Shaping a minibinder for a Rhodococcus LuxR family regulator

How does a small protein cover a surface that mixes oily side chains with charged ones? Burying nonpolar groups is favorable, but polar groups stripped of water need new partners. The site on our target, a LuxR family transcriptional regulator from Rhodococcus, poses this problem across several helices and their adjoining loops. Every structure and effect on binding described here is computed, not measured.

Target sequence: MTAPEVLPARTMCSPVPTLTAREEQVLTTWLVCDSKQDVAQHLFITTATVHTHLTRIRDKYHQAQRPASSKVALLVRAIEDGYCTLHDIARAIGPLNSAHAG

Starting binder, 81 residues: SPQLDRPRISRRRRRRLRIKVQALRAMERGGYLSPRLRRTMLRIARRKRPRAARMLEAVPPGGRYTLRQVVAILESLFPDQ

Here is the predicted structure of the unmutated complex.
């Protein structure tokens, strides 16, 4: 009886900050919004709370030596760590129909 | 076309996010901005973002950008994003 083969090394360790469920929700919503007010309205929280969560998220990335001081940098970190994909972001913007090549 | 059923954003801000997505997809595909995307980014940059324009032009047309370069360009192009 032979043991199953282990999957390829493409599953190498990635240092992912530990985000709470609320921090993850704020992060993924923020990445598709252009204002903290829109995030606050969508999540039914205050803009001060949105700001506090985003600060904590950035601090966690800084502590992991993977700084994310801008929204673009944060988007890259979120994709690297699997919190979202570019496909997810593209779908959220609306009629991005790359699969509908005509 | 499917309607967006997530937080509403303006057409202009949706376009900005779309440009970011396109540039990052180019990085996943080897670092080559399409000529149309590069021209679009340059047109926006040349109006009020000379640093972004200089960073875009530091790589010749058809040349390869690094992820760090694209992030810096996008940060300069859309500074409150």
């Amino acid at each position: 009886m032979t043991a199953p083969e282990v999957l390829p090394a493409r599953t190498m360790c990635s240092p992912v900050p530990t985000l709470t469920a609320r921090e993850e929700q704020v992060l993924t919503t923020w990445l598709v919004c252009d204002s903290k007010q829109d995030v606050a309205q969508h999540l039914f929280i205050t803009t001060a709370t949105v700001h506090t969560h985003l600060t904590r998220i950035r601090d966690k990335y800084h502590q992991a030596q993977r700084p994310a001081s801008s929204k673009v940098a944060l988007l890259v970190r979120a994709i690297e760590d699997g919190y979202c994909t570019l496909h997810d972001i593209a779908r959220a913007i609306g009629p991005l129909n790359s699969a509908h090549a005509g | 076309s499917p309607q967006l059923d997530r937080p509403r954003i303006s057409r202009r801000r949706r376009r900005r996010l779309r440009i970011k997505v396109q540039a990052l997809r180019a990085m996943e595909r080897g670092g080559y901005l399409s000529p149309r995307l590069r021209r679009t980014m340059l047109r926006i940059a040349r109006r009020k973002r000379p640093r972004a324009a200089r960073m875009l032009e530091a790589v010749p047309p058809g040349g390869r950008y690094t992820l760090r370069q694209v992030v810096a360009i996008l940060e300069s192009l859309f500074p409150d994003q």

The binder meets the site mainly through its second and fifth helices. Each mutant is made from the running best, initially this starting design, and compared with it. Residues belong to the binder unless called the target's.

L24I+E28A alters helix 2, where L24 lies against target L75, V76 and L86, and E28 also touches target L86. The mutant scores far below the start and yields no reliable model of the complex. Isoleucine branches nearer the backbone than leucine and may fit poorly, but the two edits cannot be judged separately.

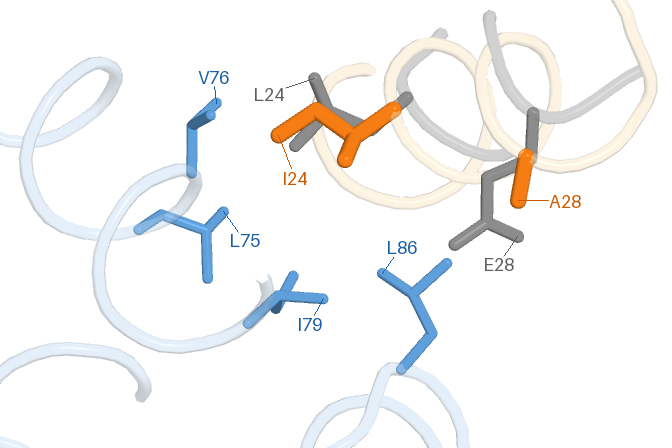
L24I+E28A beside target L75, V76, I79 and L86, with old side chains gray, new ones orange and target residues blue. Each close-up shows one of several predicted models, with close polar atoms joined by dashes; the discussion ignores those that don't recur across predictions.

L4N replaces a helix 1 leucine that only grazes target R91 and A92. The edit is predicted to be tolerated, without gain, and is not kept. Asparagine finds no lasting partner, and there was probably little contact to lose.

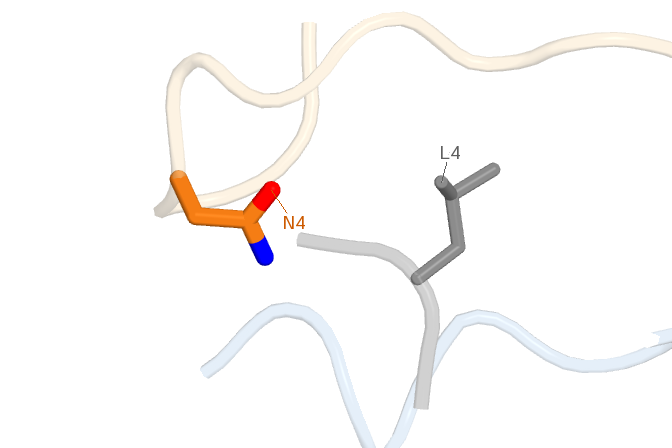
L4N, with the old binder laid onto the new pose and no target residue near enough to draw.

V21F+Q81R changes a helix 2 valine resting on target L86 and I89, and the terminal glutamine, which brushes target K71 and V72. The pair comes out far behind in the prediction. The binder's placement becomes uncertain. The ring may crowd the interface, or arginine may repel target K71.

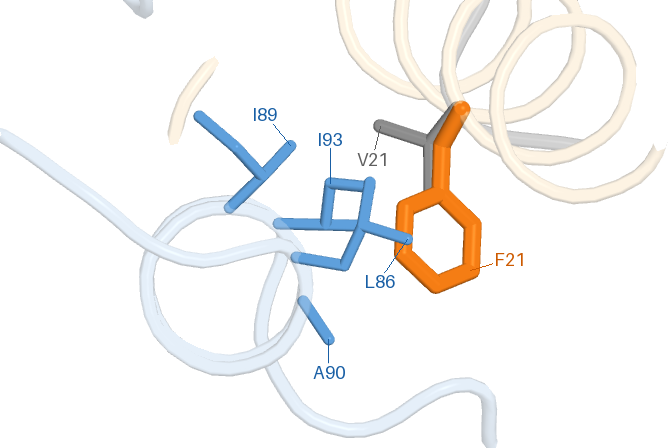
V21F with target L86, I89, A90 and I93.

R6E+Q81M reverses a helix 1 charge that skims target H42 and A92, and again replaces the glutamine near target K71 and V72. This is a poorer predicted binder. No dependable pose emerges, and such faint original contacts do not explain the loss.

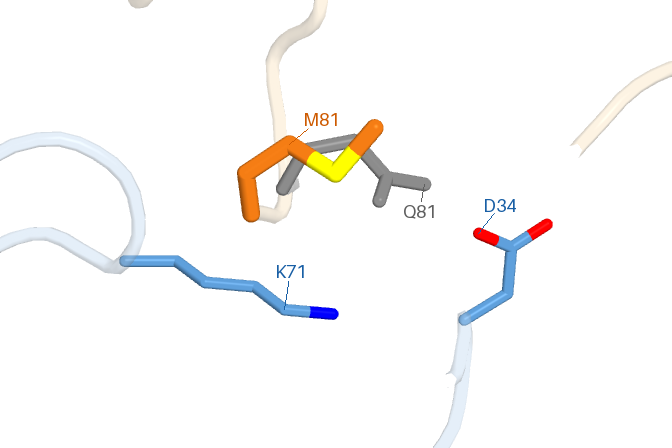
Q81M with target D34 and K71.

L17F acts on a helix 2 leucine nestled among target V32, I89 and I93. It is predicted to be very damaging, leaving no convincing bound arrangement. Both side chains are hydrophobic, so the likely trouble is the size and rigidity of the ring.

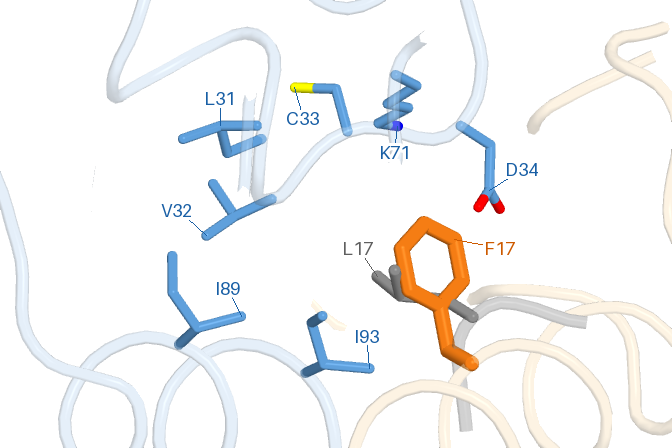
L17F amid target residues including V32, I89 and I93.

L74S edits helix 5, where the leucine leans on target V72. The mutant falls far below the running best, and its docking is unresolved. Small, polar serine presumably cannot cover the valine as leucine does.

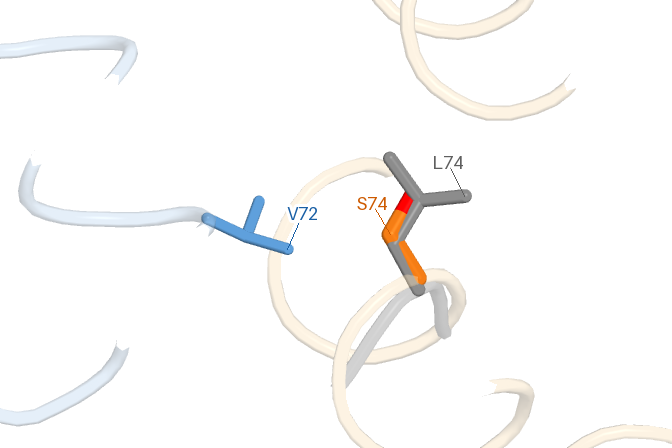
L74S beside target V72, with the mutant laid onto the earlier pose.

P7Y+V21L replaces a loop proline touching target C33 and H42, along with the valine on target L86 and I89. It comes out behind in the prediction. The binder shifts: Y7 touches only target H42, L21 meets target I89, A90 and I93, and R18 leaves target L96. Either larger side chain could be displacing it.

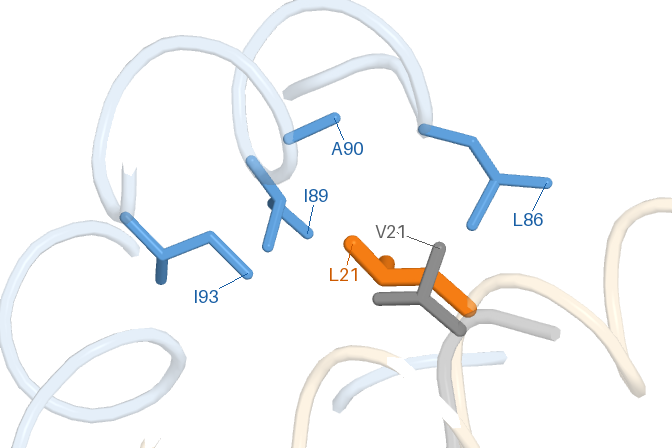
V21L with target L86, I89, A90 and I93.

P7V changes only that proline beside target C33 and H42. The mutant scores above the start and becomes the running best. V7 retains target H42 and trades target C33 for V32, while L17 loses contact with target I89. A compact nonpolar side chain, free of proline's backbone constraint, may let the loop settle better.

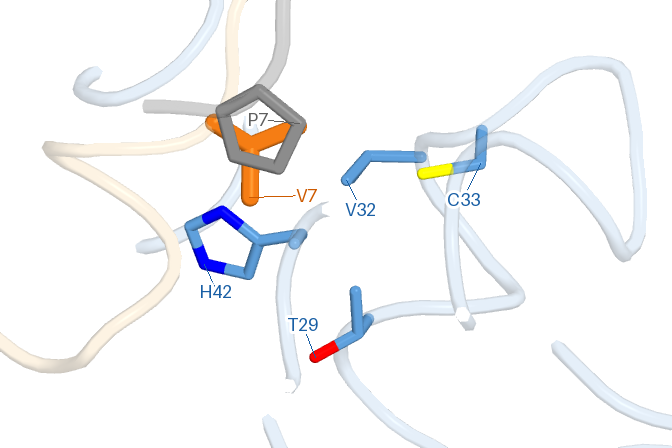
P7V with target T29, V32, C33 and H42.

R14L removes a helix 2 arginine lying against target I93. The result is a much poorer predicted binder. Yet leucine keeps that contact, L17 regains target I89, and D80 gains a hydrogen bond to the backbone of target K71. The contacts do not account for this outcome.

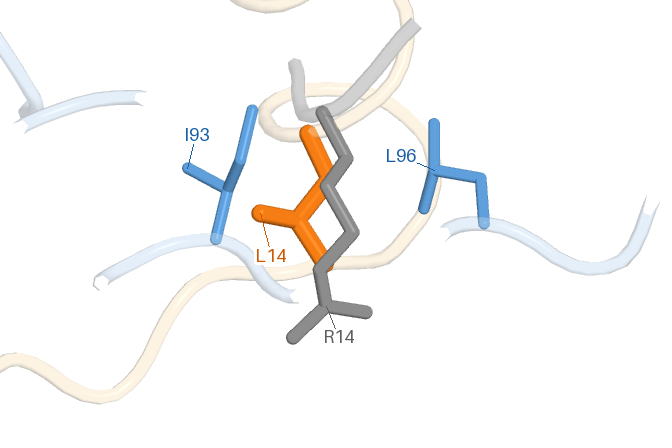
R14L with target I93 and L96.

S1Q lengthens the first residue, which has no persistent contact with the target. The prediction hardly moves, and serine stays. Glutamine is equally unengaged, which probably explains the indifference.

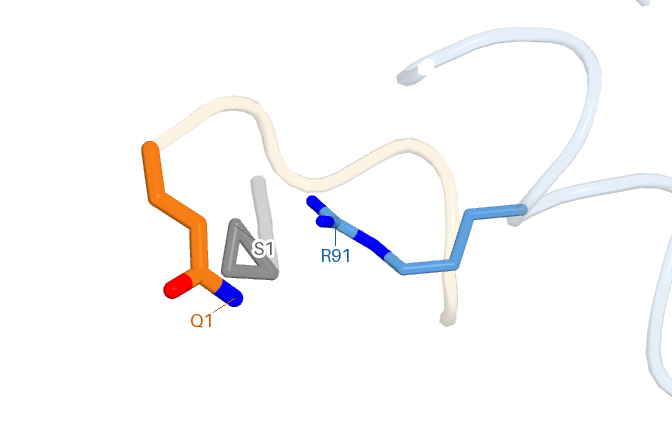
S1Q and target R91, with the old binder laid onto the new pose.

L17K+Q81F changes the leucine now touching target V32 and I93, and the glutamine grazing target K71. The pair is predicted to be severely damaging, and no trustworthy pose is found. Burying a charge among nonpolar residues is a plausible cause, though Q81F may contribute.

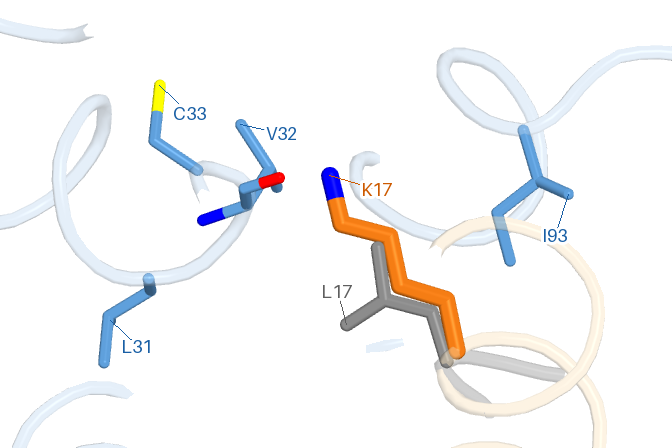
L17K with target L31, V32, C33 and I93, the mutant laid onto the earlier pose.

L4I+E28Q revisits L4, which in the running best now rests on target T28 and V32, and E28, which only brushes target I79 and L86. The mutant comes out ahead in the prediction, so both edits join P7V. I4 keeps leucine's partners and adds target D88, I89 and A92, while Q28 stays peripheral and V71 loses target V72. Broader packing by isoleucine may be the reason, but removing the glutamate's charge could also matter.

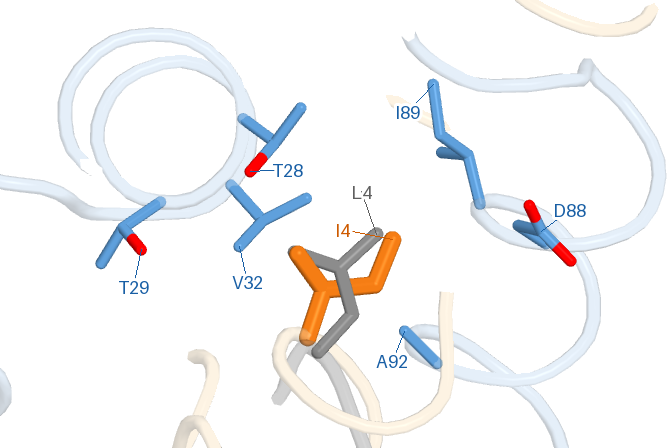
L4I with target T28, T29, V32, D88, I89 and A92.

L74M returns to the helix 5 leucine on target V72. It scores about level with the running best and is not adopted. Methionine preserves the contact. Taken with serine, this suggests that the position needs nonpolar bulk more than one exact shape.

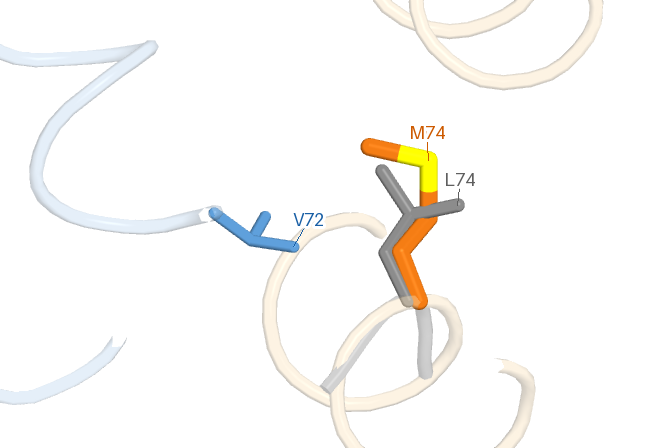
L74M beside target V72.

R13M replaces a helix 2 arginine that hydrogen bonds to the backbone of target L31 and touches target D34 and K71, the latter also positively charged. The edit is predicted to be advantageous and is carried forward. Methionine lies against target V32, C33 and D34. Elsewhere, R12 forms a salt bridge with target D34, R18 takes over from R14 in bonding to the backbone of target I93, and V71 replaces K20 on target V72, while I4 loses target I89. Relief of charge repulsion, together with the new packing, probably outweighs the lost contacts.

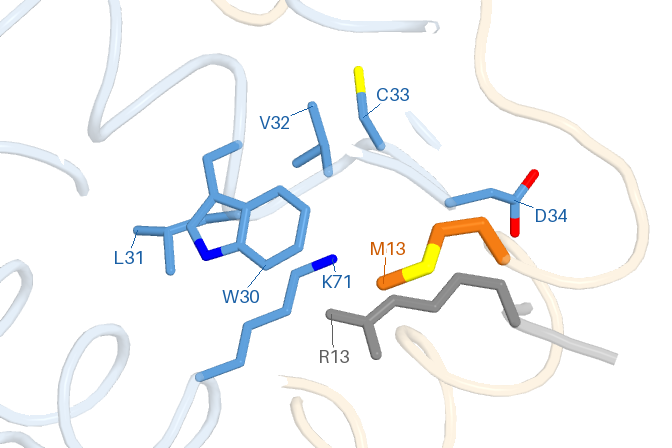
R13M amid target residues including L31, V32, C33, D34 and K71.

M27V shortens a helix 2 residue with no stable target partner. Predicted binding is essentially unchanged, and methionine remains. Valine likewise stays off the target, and although L24 loses target V76, this seems to cost little.

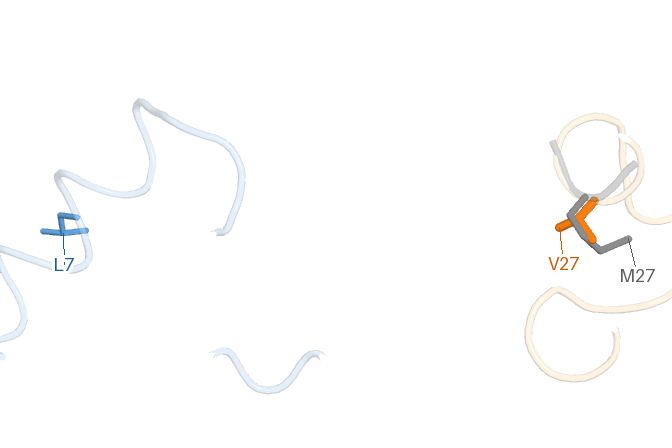
M27V with target L7.

R18T removes a helix 2 arginine that hydrogen bonds to the backbone of target I93 and P95 and lies along target I93 and L96. The mutant roughly ties the running best and is not kept. Threonine merely grazes target I93, but R14 recovers its hydrogen bond to that residue's backbone, perhaps compensating.

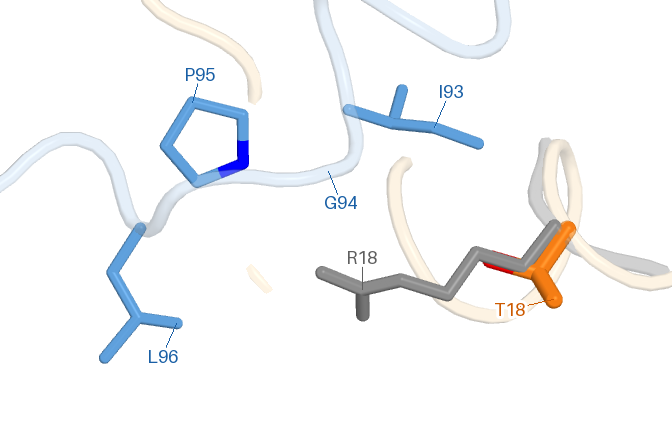
R18T with target I93, G94, P95 and L96.

The best design overall is L4I+P7V+R13M+E28Q, a far better predicted binder than the start, with a confidently modelled interface.

Final sequence: SPQIDRVRISRRMRRRLRIKVQALRAMQRGGYLSPRLRRTMLRIARRKRPRAARMLEAVPPGGRYTLRQVVAILESLFPDQ

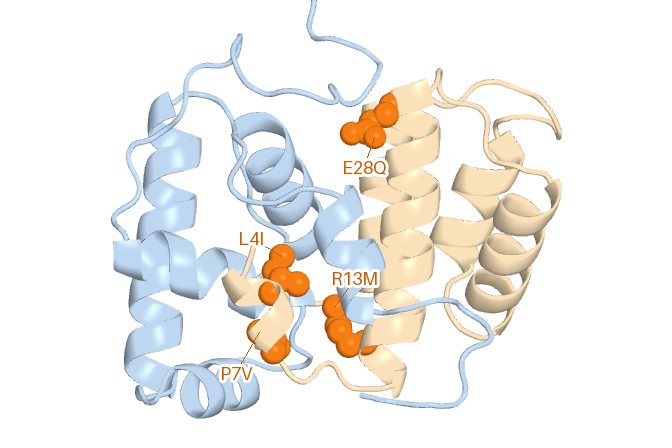
The final complex, target pale blue and binder pale orange, with side chains that differ from the start as orange spheres.

The predictions favor a binder with an aliphatic center: L17, V21 and L24 covering target V32, L75, V76, L86, I89 and I93, with leucine or methionine at position 74 on target V72. Around target V32 they favor valine at position 7 and methionine at 13, as well as isoleucine at 4, tested only alongside glutamine at 28. Polar partners line the modelled rim, where S10 and R12 meet target D34, D5 meets target R91, and E75 meets target S70. Arginine is strongly preferred over leucine at position 14, whereas positions 1, 18 and 27 tolerate the changes tried.

The predictions argue against an aromatic ring at binder position 17, a small polar residue at 74, and a positive charge at 13 beside target K71. Extra bulk at 21, isoleucine at 24 and lysine at 17 also look unfavorable, though that evidence comes only from paired edits.